Engineer: The target is transcription elongation factor GreA: MTATSENVAWLTQDAYDRLKQELEHLMGPARLEIAKRIEEARAEGDLSENGGYHAAKEEQGKQEARIHQLQQLLQRAQVGDPPDDGVVEPGMIVEIRFEGDDDVERFLLGSRELASLDNSVDLDVYSLKSPLGAAISGKKVGDTASYQAPNGSTITVEVVSAKPYGA

The starting minibinder, 79 residues long, is: SKKRKNFLRRFYLRAVYSENGPLKLSEEQKKIFVEFFNEMMEAIKADDEKKQYEVYDKYSKKLDPAVMEEFYKFFFEEQ

The two are predicted to dock like this:
């Protein structure tokens, strides 16, 4: 029931499915296509000066590195959608308002791994280790939270919204 | 103003803590950005616009030009 967050990559179901689909594509069709390009380049002769061969090999290396990253991430993944109960948790899109500001700041509270590997995320991502993420974790919509600015002053925010990502 | 203080706070979060943001400071530049934040916050609190420009000019030479151009555009021009 209880797992430590240190060894687990938390993903929404939607993020997991998208990353798994990418992995399957890279391991199947993409791998075959790059192998074909390499073989076609070899047929042109002197490989030491073949720009097409070297470009294809570079792309193959990038694809294989991405495959490895996805395999490692998905192997450690724990998939879950946080409940839509207004409590701030990892996997949520959160809106806050700085004290005295009419505008909201909208972001994903998530892991560094999700932020690094899921290219579909177009919001800023802050982890639980960031000052803001730590301060708002576990708060409810309507609560205020405070954290220290670099100059030692207190920054206060109100939690305006917390909704599961992908919901 | 209050809006400038909050802009600086948001910009700092994005520059230093965003896991996927376009503002990419090295670890050394993040430390310099903290110095910039502290001096700029004091200038904003003093309502001293000349000092705000002076602080900007001082740090624009030390930090990533793209980051500082974005700061200038939205802090000074978009207010």
């Amino acid at each position: 029931m209880t797992a430590t967050s240190e060894n687990v990559a938390w993903l929404t179901q939607d993020a997991y499915d998208r990353l798994k689909q990418e992995l399957e594509h890279l391991m199947g069709p993409a791998r075959l296509e790059i192998a074909k390009r390499i073989e076609e380049a070899r047929a042109e002769g002197d490989l030491s000066e073949n720009g097409g061969y070297h470009a294809a090999k570079e792309e193959q290396g990038k694809q294989e590195a991405r495959i490895h990253q996805l395999q490692q991430l998905l192997q450690r993944a724990q998939v879950g959608d946080p409940p839509d109960d207004g409590v701030v948790e990892p996997g949520m899109i959160v809106e806050i308002r700085f004290e005295g500001d009419d505008d909201v700041e909208r972001f994903l509270l998530g892991s560094r791994e999700l932020a690094s590997l899921d290219n579909s995320v177009d919001l800023d991502v802050y982890s639980l280790k960031s000052p803001l993420g730590a301060a708002i974790s576990g708060k409810k919509v309507g609560d205020t939270a405070s954290y220290q600015a670099p100059n030692g002053s207190t920054i206060t925010v109100e939690v305006v919204s917390a909704k599961p990502y992908g919901a | 103003s209050k809006k400038r203080k909050n802009f600086l706070r948001r910009f700092y979060l994005r520059a230093v803590y965003s896991e996927n943001g376009p503002l990419k400071l090295s670890e050394e530049q993040k430390k310099i950005f903290v110095e910039f934040f502290n001096e700029m916050m004091e200038a904003i609190k003093a309502d001293d616009e000349k000092k705000q420009y002076e602080v900007y000019d001082k740090y624009s030479k030390k930090l990533d030009p793209a980051v500082m151009e974005e700061f200038y555009k939205f802090f000074f021009e978009e207010q």

Where do they meet?

Analyst: The structures and binding outcomes here are computational estimates, and none has been measured. On binder helix 1, Arg10 pairs with target Asp101, Leu13 and Tyr17 lie against target Tyr126, and Arg14 touches target Asp124. The following loop, Ser18 to Asn20, runs alongside target Asp124 and Val125. Helix 2 meets target Ala149, Pro150 and Asn151.

Engineer: Call the best design so far the parent, with each step editing that binder. What does Asn20Gln do in the loop?

Analyst: It reduces predicted binding and is dropped. Asn20 hydrogen-bonds to the target backbone at Leu123 and Val125. The longer glutamine touches Ala115 and Val125 but makes neither bond, perhaps because its amide overshoots them.

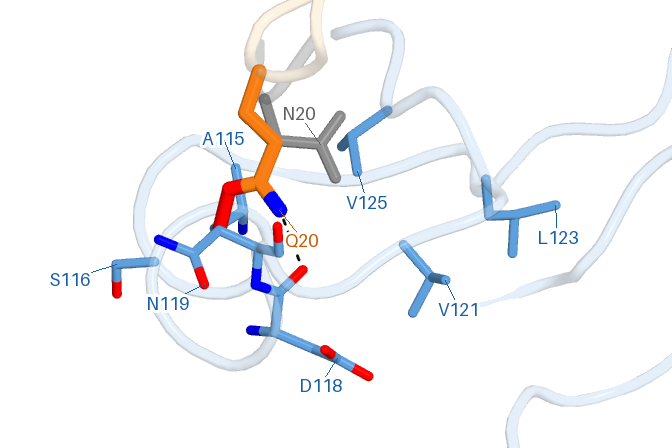
Asn20Gln, with the old side chain gray, the new one orange and target residues, including Ala115, Leu123 and Val125, blue. In every panel, a dashed line is a polar contact in that particular model; only those that persist from model to model count as bonds in the text.

Engineer: And Met41His, on helix 2?

Analyst: Predicted binding is about the same. Methionine only grazes target Asn151, whereas histidine hydrogen-bonds to it. That bond may merely replace one with water. The parent keeps Met41.

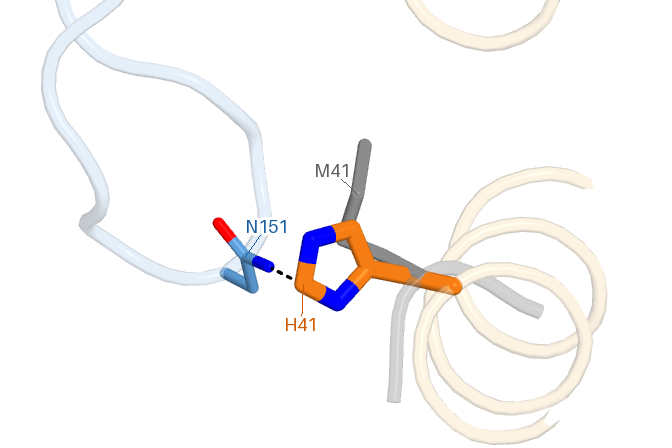
Met41His beside target Asn151.

Engineer: What about Arg9Ile on helix 1 together with Asn20Gly?

Analyst: The pair improves predicted binding and becomes the parent. Ile9 keeps arginine's contact with target Ile155 and adds Phe98, both good partners for a hydrophobic side chain. Gly20 gives up asparagine's hydrogen bonds and just brushes target Arg112. Binder Glu19 gains a bond to the Arg112 backbone, while binder Val34 leaves target Pro150. Better packing or a more pliable loop could be responsible, but neither edit is tested alone.

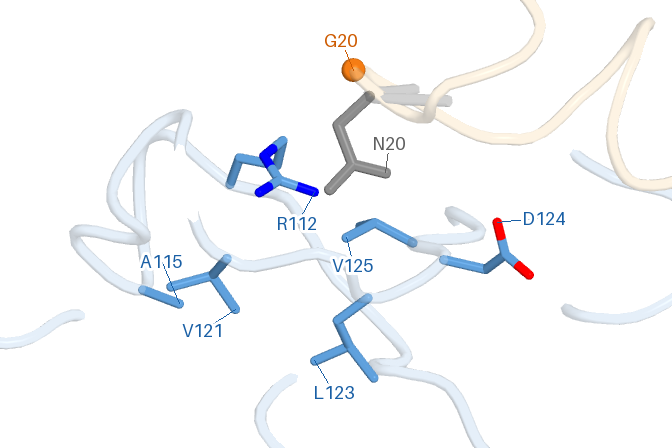
Asn20Gly near target Arg112, Leu123 and Val125.

Engineer: How does Glu19His in the loop fare with Asn38Ala on helix 2?

Analyst: Predicted binding is greatly reduced, so neither stays. His19 retains the backbone pairing with target Val125 but loses the bond to the Arg112 backbone. Ala38 cannot make asparagine's bond to the backbone of target Asn151, and binder Ser18 loses target Asp124. Both polar patches seem to suffer, though the blame cannot be divided.

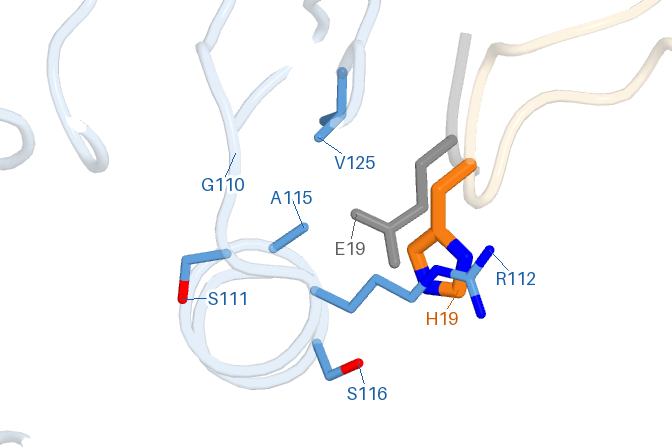
Glu19His with target Ser111, Arg112 and Val125.

Engineer: Next door in the loop, what does Ser18Tyr do?

Analyst: It sharply reduces predicted binding. Serine fits against target Asp124 and Tyr126 and hydrogen-bonds to the aspartate. The variant has no reliable modelled pose, so crowding by the large ring is only a guess.

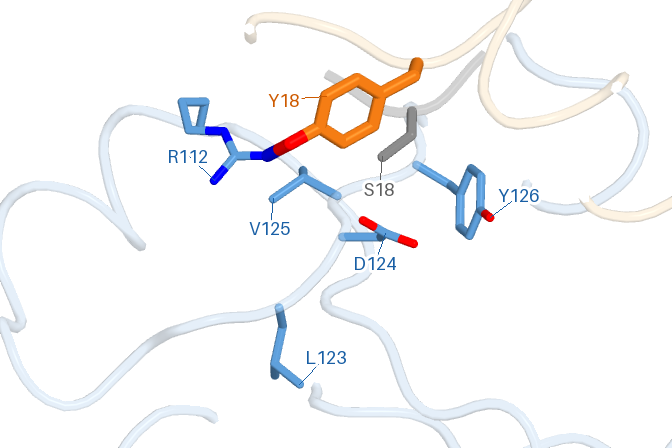
Ser18Tyr near target Asp124 and Tyr126.

Engineer: And Ser18Met?

Analyst: Again, predicted binding is greatly reduced. Methionine still touches target Asp124 and Tyr126, but the hydrogen bond is gone. Both results suggest that this spot needs a small hydrogen-bond donor, and Ser18 stays.

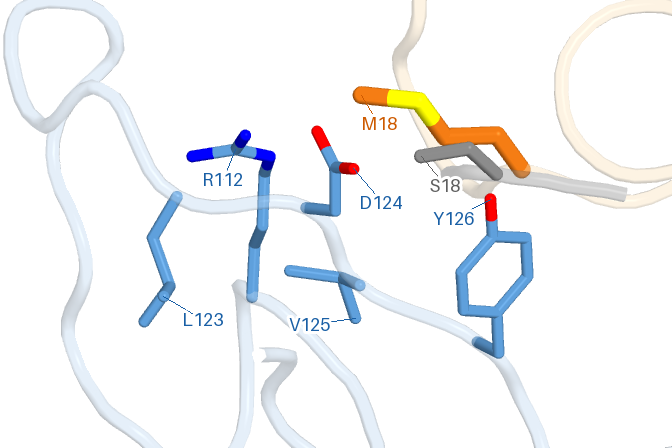
Ser18Met beside target Asp124, Val125 and Tyr126.

Engineer: What happens with Tyr17Glu on helix 1?

Analyst: Predicted binding is reduced, and tyrosine is kept. Its ring spans target Tyr126, Ser130 and Pro131, whereas glutamate misses Ser130. Binder Ser18 also loses Asp124, and Ile9 loses Ile155. A flexible, charged side chain probably covers this uncharged patch less well.

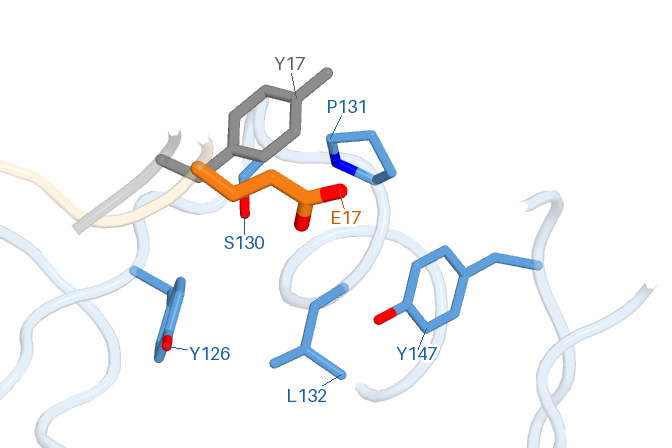
Tyr17Glu with target Tyr126, Ser130 and Pro131.

Engineer: On helix 2, how about Phe37Met?

Analyst: That reduces predicted binding, so the parent stands. Phenylalanine lies across target Ala149, Pro150 and Asn151, while methionine reaches only Pro150. Binder Val34 regains Pro150, apparently too little to make up for the ring's broad face.

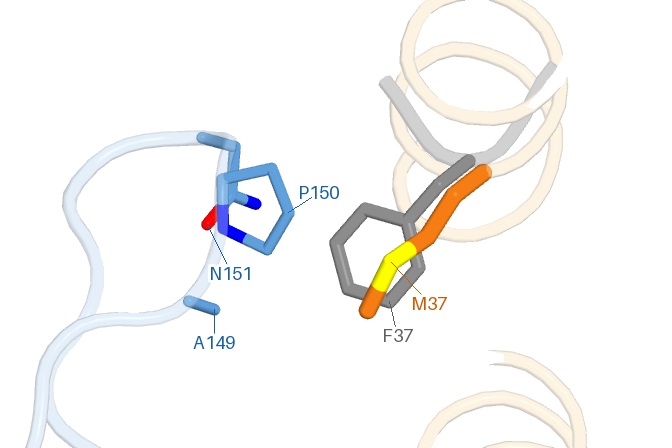
Phe37Met beside target Ala149, Pro150 and Asn151.

Engineer: The next step is Arg14Gln, on helix 1.

Analyst: Predicted binding is much reduced, and the edit is discarded. In the parent, Arg14 forms a salt bridge with target Asp124. Shorter, neutral glutamine cannot supply that charge, a likely cause, although the variant's placement is too uncertain to describe.

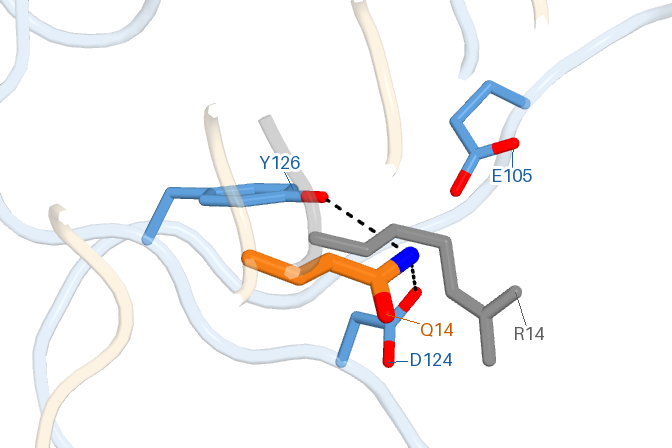
Arg14Gln near target Glu105, Asp124 and Tyr126.

Engineer: What about Asn6Ser, earlier on that helix?

Analyst: It leaves predicted binding essentially unchanged. Asparagine hydrogen-bonds to the backbone of target Gly100, while serine touches and bonds to Asp101. It looks like an even trade, and Asn6 remains.

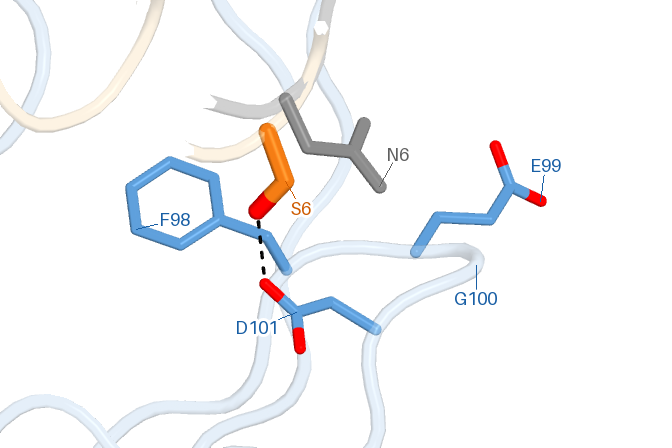
Asn6Ser beside target Gly100 and Asp101.

Engineer: And Arg14Leu?

Analyst: Predicted binding is greatly reduced, with no dependable pose. Leucine offers hydrophobic bulk but no charge for target Asp124, which fits the glutamine result. Arginine stays.

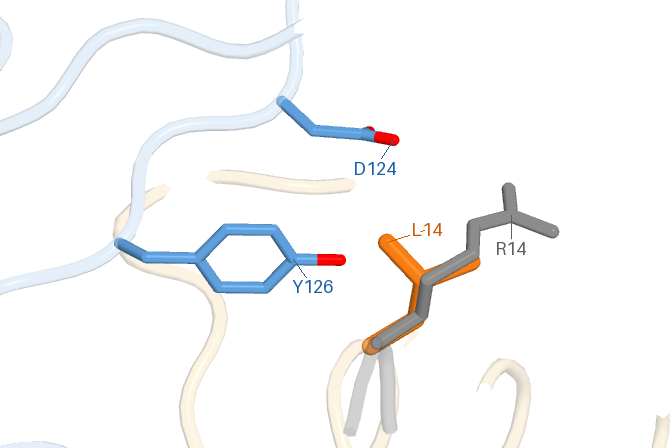
Arg14Leu with target Asp124 and Tyr126.

Engineer: What do Arg10His and Tyr12Lys do together on helix 1?

Analyst: They strongly reduce predicted binding, and both are dropped. Arg10 rests on target Phe98 and forms salt bridges with Asp101 and Glu105, while Tyr12 lies against target Pro150. Histidine is shorter and mostly neutral, and lysine has no ring, so either could hurt. The modelled complex is too uncertain to say which.

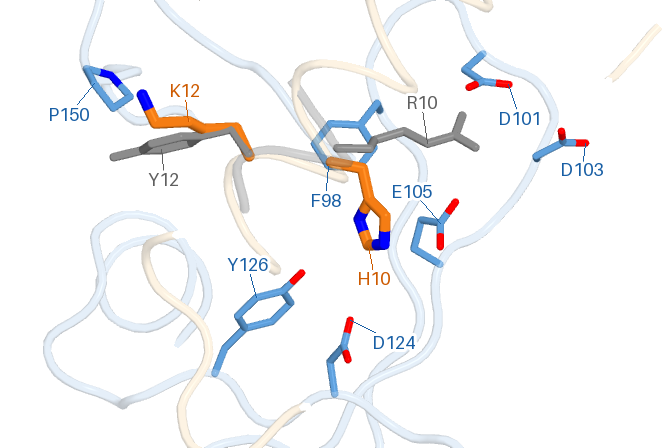
Arg10His and Tyr12Lys with target Phe98, Asp101, Glu105 and Pro150.

Engineer: Back on helix 2, what about Phe37Tyr?

Analyst: Predicted binding is improved, making this the parent. The ring still covers target Ala149 and Pro150, though no longer Asn151, and binder Asn6 gains contact with target Asp101. No hydrogen bond to the target appears for the new hydroxyl, so the contacts do not clearly explain the gain.

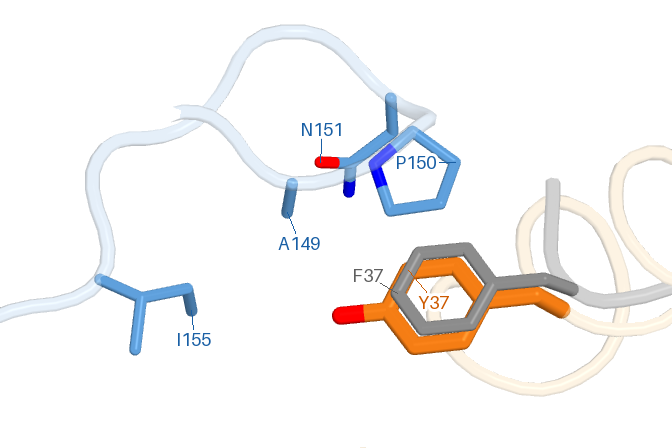
Phe37Tyr near target Ala149, Pro150 and Asn151.

Engineer: How does Arg14Ser fare with Asn38Tyr?

Analyst: Predicted binding is greatly reduced, and neither carries forward. The edits remove the side chains that pair with target Asp124 and bond to the Asn151 backbone, and no trustworthy pose emerges. Earlier steps suggest that losing Arg14 could suffice, leaving the effect of Tyr38 unknown.

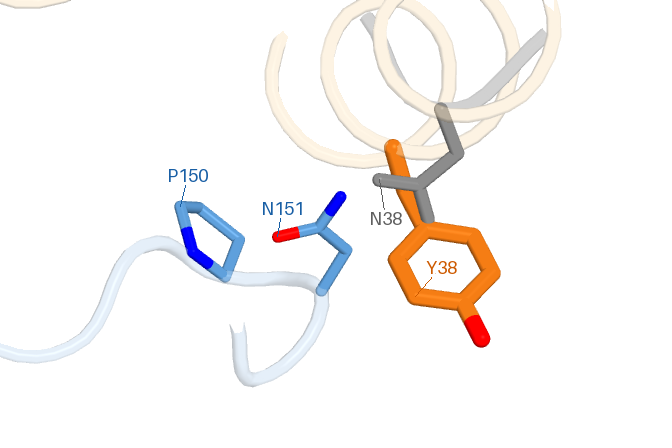
Asn38Tyr beside target Pro150 and Asn151.

Engineer: What does Arg10Lys do?

Analyst: It improves predicted binding and joins the parent. Lysine preserves the contact with target Phe98 and the salt bridges to Asp101 and Glu105, and also nestles against Glu105. Its slimmer tip may fit between these acids more easily.

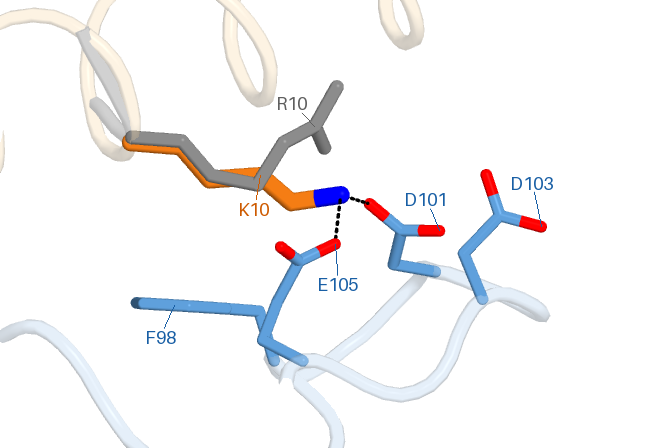
Arg10Lys with target Phe98, Asp101 and Glu105.

Engineer: And Tyr17Ile?

Analyst: Here predicted binding is reduced, so Tyr17 stays. Like glutamate, isoleucine touches target Tyr126 and Pro131 but misses Ser130. Binder Asn6 loses its bond to Gly100, and Glu19 loses packing against Ser111 and Val125. Since charged and hydrophobic replacements both fall short, tyrosine's shape and reach probably matter.

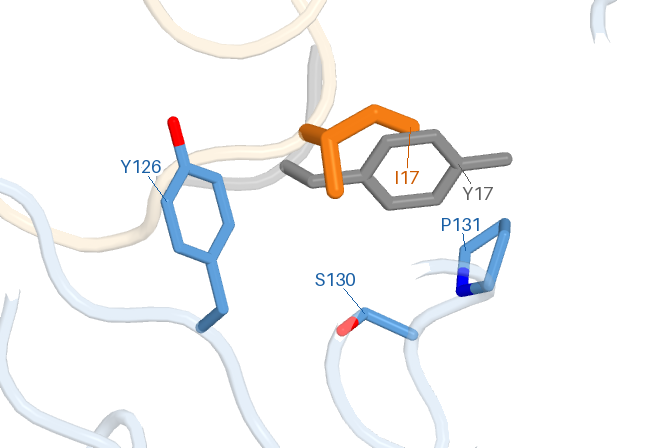
Tyr17Ile near target Tyr126, Ser130 and Pro131.

Engineer: How about Tyr12Phe?

Analyst: Predicted binding is roughly unchanged. Either ring sits against target Pro150, suggesting that the hydroxyl adds little. The parent keeps tyrosine.

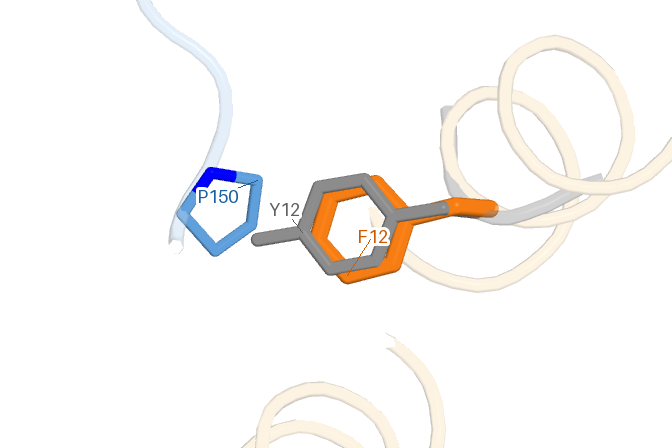
Tyr12Phe beside target Pro150.

Engineer: What happens with Lys10Trp?

Analyst: Predicted binding is sharply reduced, and lysine is retained. Tryptophan cannot form the salt bridges to target Asp101 and Glu105, and may be too bulky beside Phe98. Without a reliable pose, that explanation is tentative.

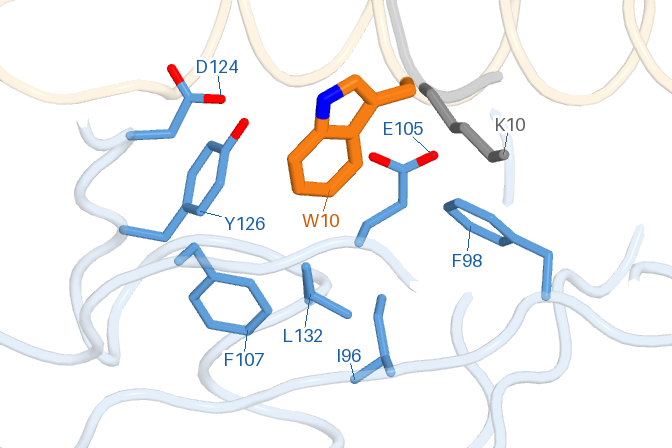
Lys10Trp among target Phe98, Glu105, Phe107 and Tyr126.

Engineer: Which design comes out best overall?

Analyst: The one carrying Arg9Ile, Arg10Lys, Asn20Gly and Phe37Tyr. Its predicted binding is greatly improved over the start, and its interface is modelled with confidence. Its sequence is: SKKRKNFLIKFYLRAVYSEGGPLKLSEEQKKIFVEFYNEMMEAIKADDEKKQYEVYDKYSKKLDPAVMEEFYKFFFEEQ

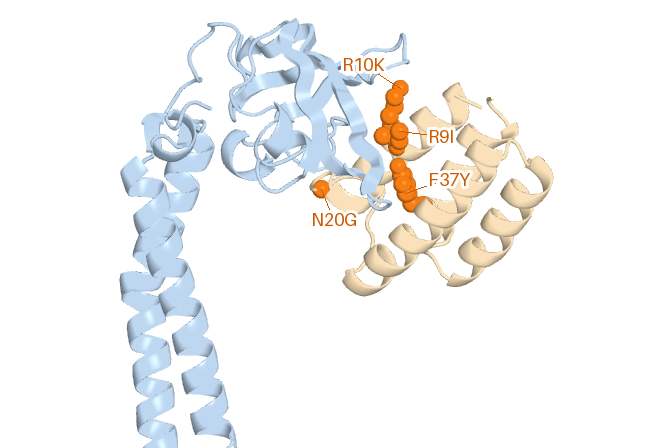
The final complex, with the target pale blue, the binder pale orange and side chains that differ from the start as orange spheres.

Engineer: So what does this target want from a binder?

Analyst: The predictions favor a helix that combines hydrophobic packing with well-placed positive charges. Binder Ile9 covers target Phe98 and Ile155, though its benefit appears only together with Gly20. Leu13, never edited, sits among target Phe98, Tyr126, Leu132 and Tyr147, and Tyr17 spans Tyr126, Ser130 and Pro131. Position 10 favors a positive charge for target Asp101 and Glu105, with lysine ahead of arginine. Position 14 favors arginine beside target Asp124, although the final model shows packing there without the earlier salt bridge.

In the binder loop, the predictions favor a small donor at 18 for target Asp124, with Glu19 retained along target Arg112 and Val125. On helix 2, they favor an aromatic ring at 37 over target Ala149 and Pro150, preferably tyrosine, with Asn38 retained beside Asn151. Positions 6, 12 and 41 tolerate serine, phenylalanine and histidine, respectively.

They argue against removing the charge at 10 or 14, adding bulk at 18, lengthening Asn20 to glutamine, or giving up the rings at 17 and 37.